Minibinder variants against a Mammaliicoccus histidine phosphatase family protein

Target, a histidine phosphatase family protein from Mammaliicoccus: MNDLCIKTLQSYLYVSIKPYITKYQTPLTYDSRLNERILSDLPIDNWLTELKMTFSDFNYRIHNGETSLEAQQRILEVFKSIPVNEHALIVTHENIMSLLLNHFDKQFGFDEWKALMNPDLYAIDEALQVKHITI

Starting binder: QKRGREELLLVSPPRSAASPLVVPPNSDDDDGPVTVEAEPVERDDRLYLDVLIDTKRGPRTVPLDLGPAPPRQ

A model of the two together, with the target as the first chain:
Amino acid sequence: MNDLCIKTLQSYLYVSIKPYITKYQTPLTYDSRLNERILSDLPIDNWLTELKMTFSDFNYRIHNGETSLEAQQRILEVFKSIPVNEHALIVTHENIMSLLLNHFDKQFGFDEWKALMNPDLYAIDEALQVKHITI
Amino acid sequence: QKRGREELLLVSPPRSAASPLVVPPNSDDDDGPVTVEAEPVERDDRLYLDVLIDTKRGPRTVPLDLGPAPPRQ
Repeated sequence: MNDLCIKTLQSYLYVSIKPYITKYQTPLTYDSRLNERILSDLPIDNWLTELKMTFSDFNYRIHNGETSLEAQQRILEVFKSIPVNEHALIVTHENIMSLLLNHFDKQFGFDEWKALMNPDLYAIDEALQVKHITI
Repeated sequence: QKRGREELLLVSPPRSAASPLVVPPNSDDDDGPVTVEAEPVERDDRLYLDVLIDTKRGPRTVPLDLGPAPPRQ
């Protein structure tokens, strides 16, 4: 496992495609607001139980970590920065992804986070409906 | 007519075995880092985004339909 190095390299991403771009390389934008949710700035023994609590109370904070609300807000800012008439591919991490999906589908909670696969694929369509795409 | 936003979320979990500062992966079937590339491709007057996913389990391509291809100039 090489989490520290990979987390730094995984700290991104969206790809924006205008409807009539057909032959250019897709631009990549790195954005630290897509980094995985920071649960705690100190070690914790029962992280899974604590994570479940953060789905029950979006203001729950462990030490100086991010609350679910704070993490949700930062990925939502990235989502909102995408121009309305563009498509984007956002490559991110399980907890922060589940928090974006939760914004549009309030039933997307702890059990849904636990069921995410790696990789997994979801769409948020123009009506802001969450759809699971089977890979 | 505009297509809506299509947002594809691929998960590449942080790799931490103990007391992590970030949320660990939800399962232990992790094959290591997932690399993702995307290529816009025109087929049959439609525009697709071919999402190429390369893991230890092998490569996958997922075509995403972006709607009618733009008119040529």

All structures and effects on binding described here come from calculation, not experiment.

1. With D30->E and L66->F in the starting binder, predicted binding is essentially unchanged. On binder strand 4, F66 rests against target H87 as the leucine does and adds a backbone hydrogen bond to it. Binder D30 has no steady partner, and E30 only grazes target N118. The pose shifts, and the starting design remains the current lead.

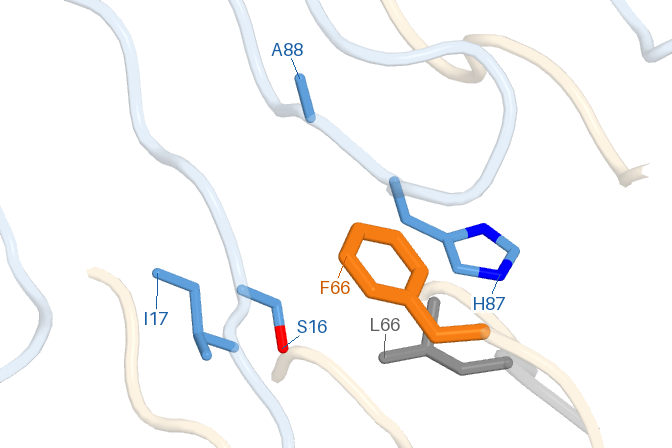
Binder L66->F near target I17 and H87, with the old side chain gray, the new one orange and target residues blue. Here and below, any dashes link polar atoms that lie close in one sampled model; some don't hold up in repeat predictions, and the text doesn't count them.

2. P24->V is predicted to bind more weakly. The binder's loop proline lies against target W47, whereas the variant cannot be placed reliably. Proline restrains the backbone and fits well against aromatic rings, so valine may give up both advantages.

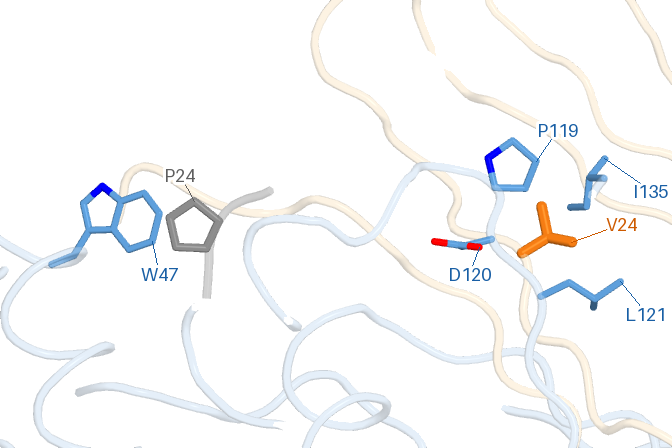
Binder P24->V overlaid on the earlier pose, with target residues including W47.

3. R5->S is favored by the calculation and becomes the current lead. The loop arginine hydrogen-bonds to the backbone of target F79; serine instead contacts target D125 and bonds through its backbone to target H87. The pose shifts, bringing binder V22 against target E36 and binder L64 against target L121 and I133. The shorter side chain may let the chain settle more closely.

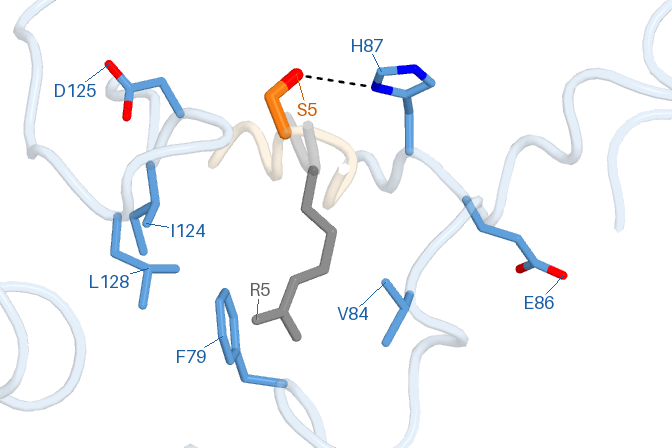
Binder R5->S among target F79, H87 and D125.

4. V23->I is expected to be a much weaker binder. The loop valine nestles among target E36, R37, L51 and N95 and pairs its backbone with that of R37. The variant has no dependable pose, so crowding by the extra carbon is only a possible reason.

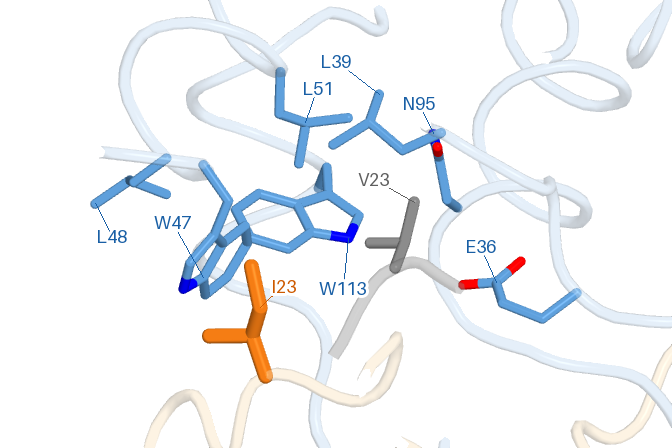
Binder V23->I overlaid on the earlier pose, near target E36, L51 and N95.

5. For L64->G, predicted binding is far weaker. This strand 4 leucine covers target L121 and I133, and without it the binder's placement is uncertain. Glycine removes the hydrophobic side chain and probably also loosens the strand.

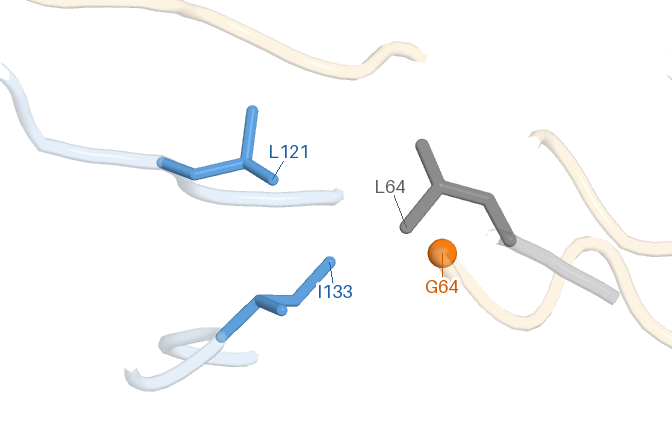
Binder L64->G beside target L121 and I133.

6. The calculation disfavors V23->T with I53->V. Of the valine's partners, the more polar T23 keeps only target E36, while V53 on binder strand 3 retains target P119 but loses I135. The pose shifts: some contacts form elsewhere, but binder L21 loses its backbone bond to target L39, and binder P24 leaves target W47. Either substitution could be responsible.

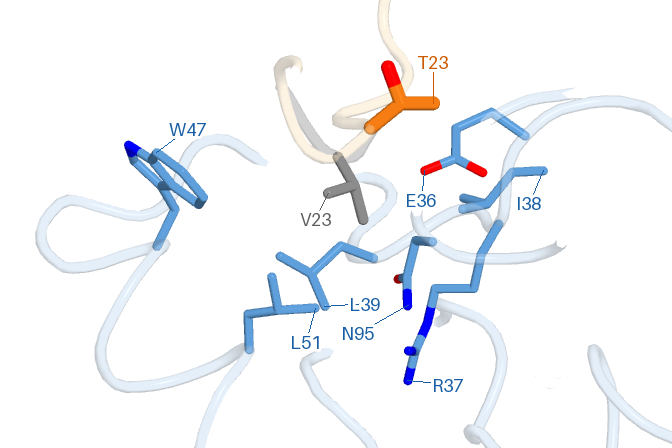
Binder V23->T near target E36, R37, L51 and N95.

7. With G4->I and E6->I, the design is predicted to bind more tightly, and both are carried forward. On binder strand 1, I6 keeps the glutamate's contact with target F79 and backbone pairing with target I124, adding target I82, A88 and I90. This nonpolar patch plausibly suits isoleucine better than a charge. Binder position 4 goes from glancing contacts to backbone pairing with target V84 and contact with target N85 and H87, though binder L64 loses its partners. The round does not separate the two substitutions.

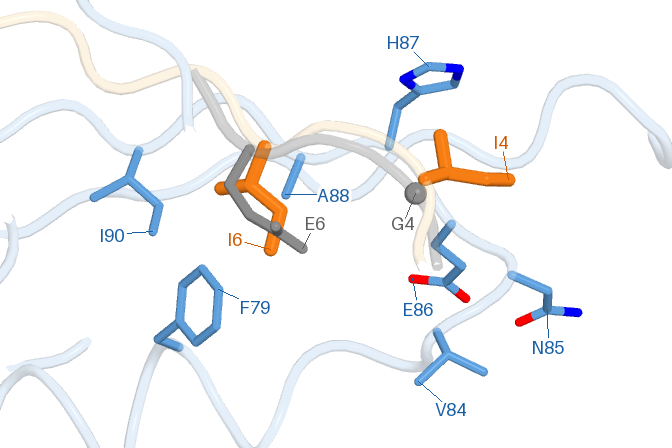
Binder G4->I and E6->I with target F79, V84, H87, A88 and I90.

8. L10->R with P20->V is strongly disfavored by the calculation. Binder L10 lies among target H93, E94, M97, L116 and N118 and pairs with the backbone of target D120. The variant adopts a different pose, with R10 forming a salt bridge to target E86. Binder position 20, previously without a steady partner, only brushes target I90, L121 and Y122. The salt bridge apparently cannot make up for the lost arrangement.

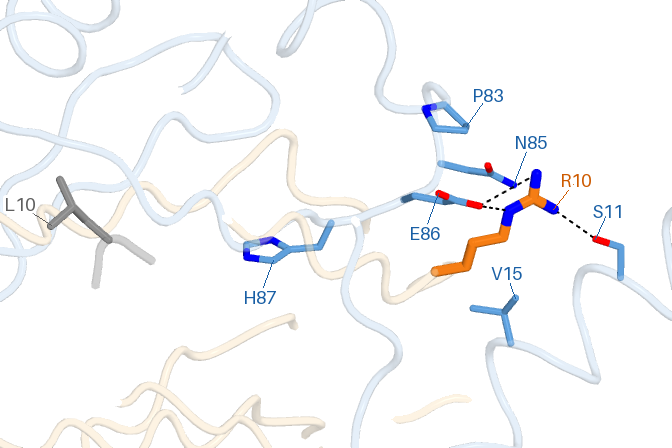
Binder L10->R near target N85, E86 and H87, with the old binder overlaid on the new pose.

9. E7->Y leaves predicted binding about the same and is not kept. Both residues pair with the backbone of target A88 and I90, and the tyrosine also lies against target L89, A123 and I133. The pose shifts and binder L8 and S12 gain contacts, while binder T55 leaves target P119. The contacts do not explain why the gains bring no benefit.

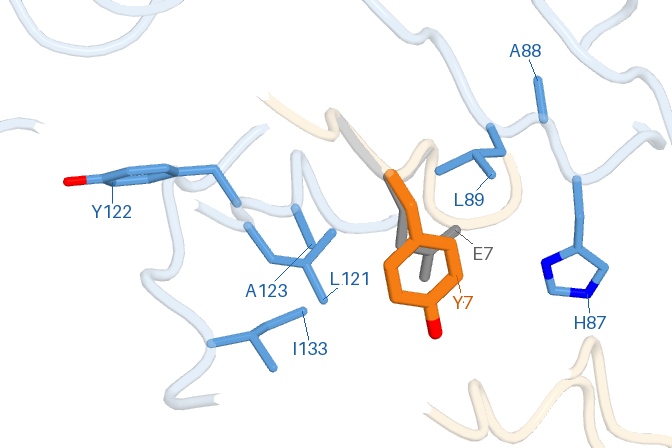
Binder E7->Y near target L89, A123 and I133.

10. The variant carrying L21->K and T35->V is predicted to bind far more weakly. Binder L21 pairs with the backbone of target L39 and S40 and leans on target D41 and L42, whereas binder T35 hardly reaches target T8. That makes the leucine the likelier loss, but neither substitution is tested alone and the variant's pose is unresolved.

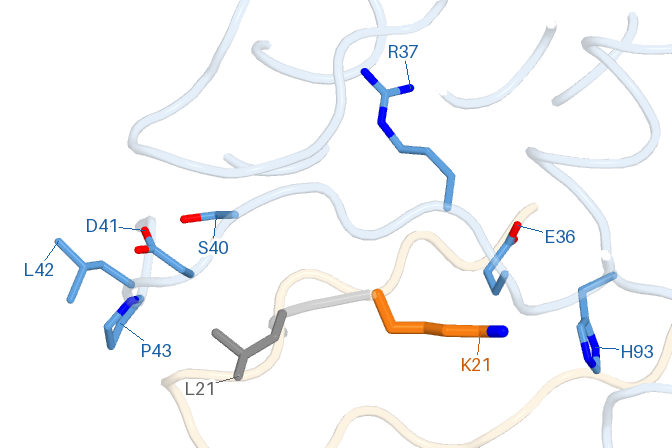
Binder L21->K overlaid on the earlier pose, near target S40, D41 and L42.

11. Predicted binding is weaker with S5->P. Proline touches target D125 but loses the serine's backbone hydrogen bond to target H87. Its missing amide hydrogen or rigid ring may be the cause, despite added contacts for binder L8.

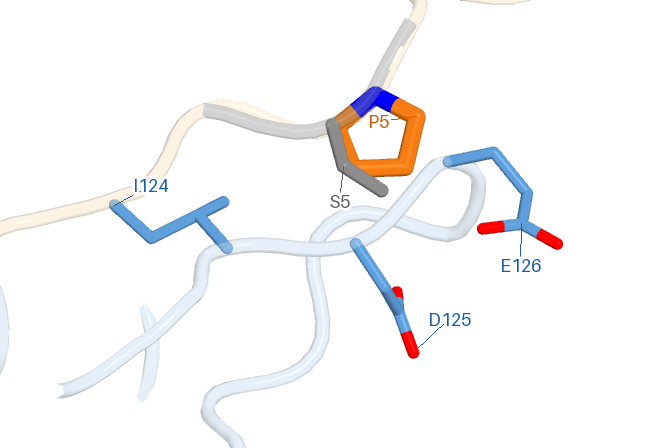
Binder S5->P beside target I124, D125 and E126.

12. T35->Y with V51->R is expected to be a far weaker binder. In the current lead, T35 skims target T8, and V51 on strand 3 sits against target L89. A long, charged arginine seems a poor match for that leucine, but no reliable pose emerges, and the tyrosine may contribute too.

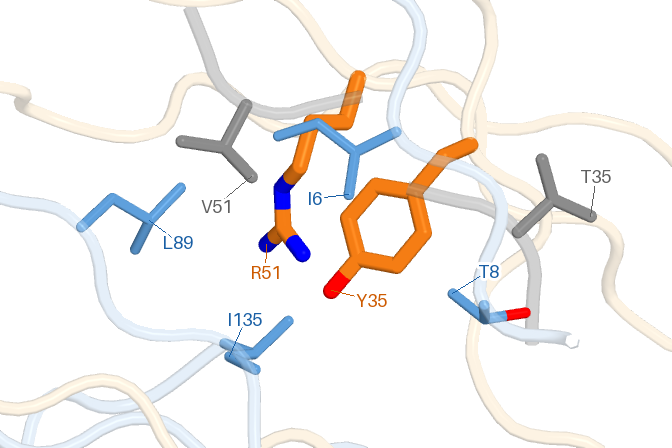
Binder T35->Y and V51->R overlaid on the earlier pose, near target T8 and L89.

13. V23->I, now in the background from round 7, is predicted to bind more weakly. Isoleucine keeps target L39, L51 and N95 and reaches W47, but loses target E36 and R37, including the backbone pairing. Nearby, binder N26 loses its hydrogen bond to target L116. The larger side chain appears to displace the loop, consistent with round 4.

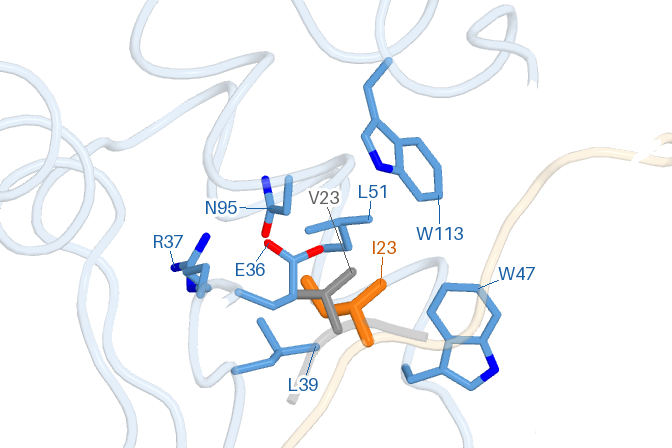
Binder V23->I among target E36, R37, L39, W47 and L51.

14. K2->R makes no appreciable difference to predicted binding, so lysine stays. Both positively charged residues merely graze target V84, suggesting that this position contributes little.

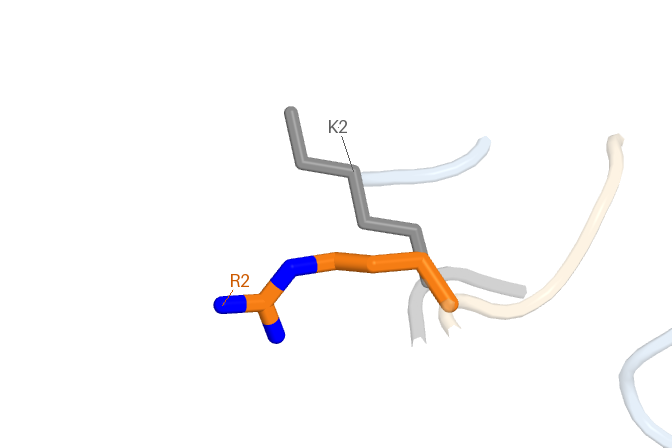
Binder K2->R, with no target residue near enough to be drawn.

15. L10->G is expected to be a stronger binder and becomes the current lead. Glycine gives up the leucine's contacts, including those with target H93, E94 and M97, but keeps the backbone pairing with target D120. Meanwhile binder S12 gains a hydrogen bond to target E94, binder S5 bonds to the backbone of target I124, and binder L9 meets target P119. Removing bulk may let strand 1 seat better.

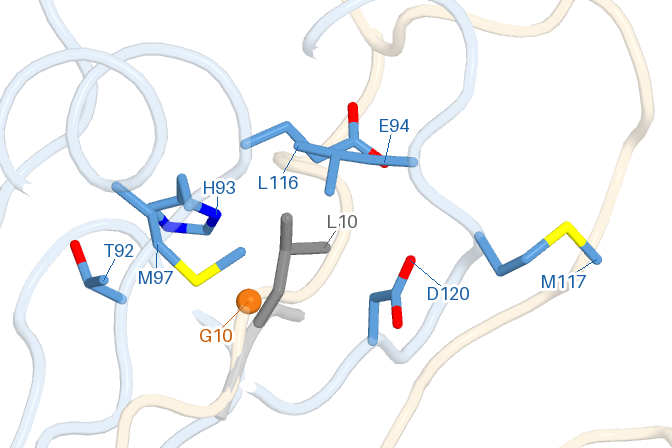
Binder L10->G near target H93, E94, M97 and D120.

16. The calculation favors I4->G with E7->Y, and both are carried forward. Binder G4 keeps the backbone pairing with target V84 while shedding contacts with target N85, E86 and H87. Binder Y7 retains its backbone bonds and adds target L89, A123 and I133. Binder S5 now pairs with target A88 instead of bonding to I124, and binder R3 moves to target E126 and L128. Tyrosine alone is neutral in round 9, so the gain could come from the glycine, the combination or the changed background.

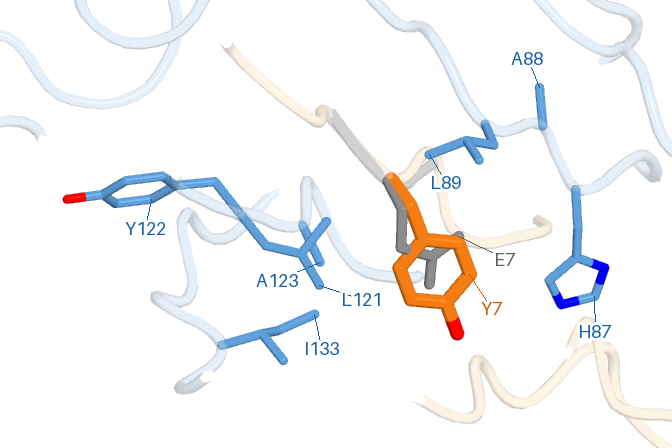
Binder E7->Y with target A88, L89, A123 and I133.

17. With G10->K and N26->L, predicted binding is much weaker. Lysine refills the space beside target H93 and M97 and forms a salt bridge with target E94, but binder L9 and S12 lose the contacts gained in round 15. Leucine stays against target W113 and K114 and reaches W47, yet cannot reproduce the asparagine's hydrogen bonds to the backbone of target W113, K114 and L116. Both substitutions may contribute.

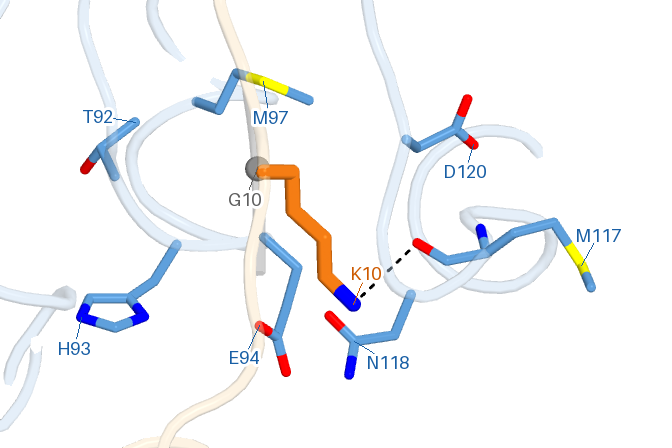
Binder G10->K among target H93, E94, M97 and D120.

18. L9->R is strongly disfavored by the calculation. Backbone pairing with target I90 and T92 survives, as does contact with target P119, but arginine loses target V91 and L121. Binder D30 and G32 also lose their backbone bonds to target N118. A charged side chain probably fits this hydrophobic surface poorly.

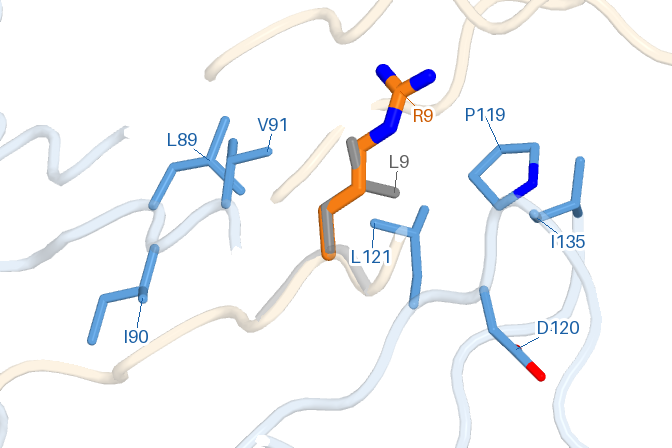
Binder L9->R near target V91, P119 and L121.

The best design overall comes from round 16 and is predicted to bind far more tightly than the start. It carries R5->S, E6->I, E7->Y and L10->G, with position 4 back at glycine.

Final binder: QKRGSIYLLGVSPPRSAASPLVVPPNSDDDDGPVTVEAEPVERDDRLYLDVLIDTKRGPRTVPLDLGPAPPRQ

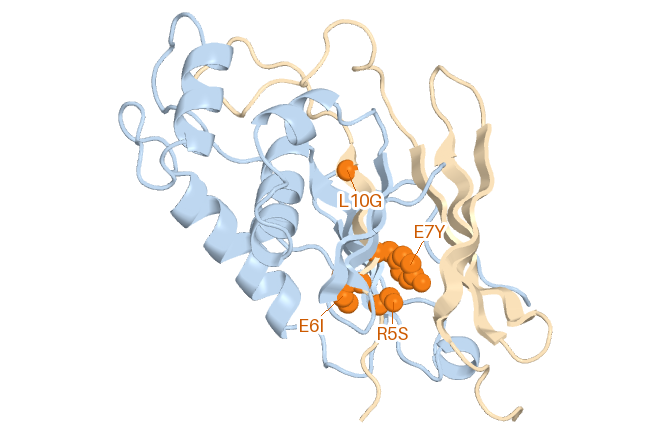
The final complex, with the target pale blue, the binder pale orange and side chains that differ from the start as orange spheres.

Against this target, the predictions favor a binder whose residues 4 to 11 pair, backbone to backbone, with the target segments V84 to T92 and D120 to I124. Along this stretch they favor hydrophobic side chains at binder positions 6 and 9, serine over arginine or proline at 5, and glycine at 10. Tyrosine at 7 is favored in company with glycines at 4 and 10.

In the following binder loop, the predictions favor keeping L21, valine rather than isoleucine at 23, proline at 24 against target W47, and asparagine at 26 for hydrogen bonds to the target backbone. They also favor retaining the nonpolar binder residues V51, I53 and L64, although the evidence for positions 6, 21, 26, 51 and 53 comes only from paired substitutions. The changes to avoid, by these calculations, are charges facing hydrophobic patches, glycine at 64, and added bulk at 10 or 23, even when it brings a new contact or salt bridge.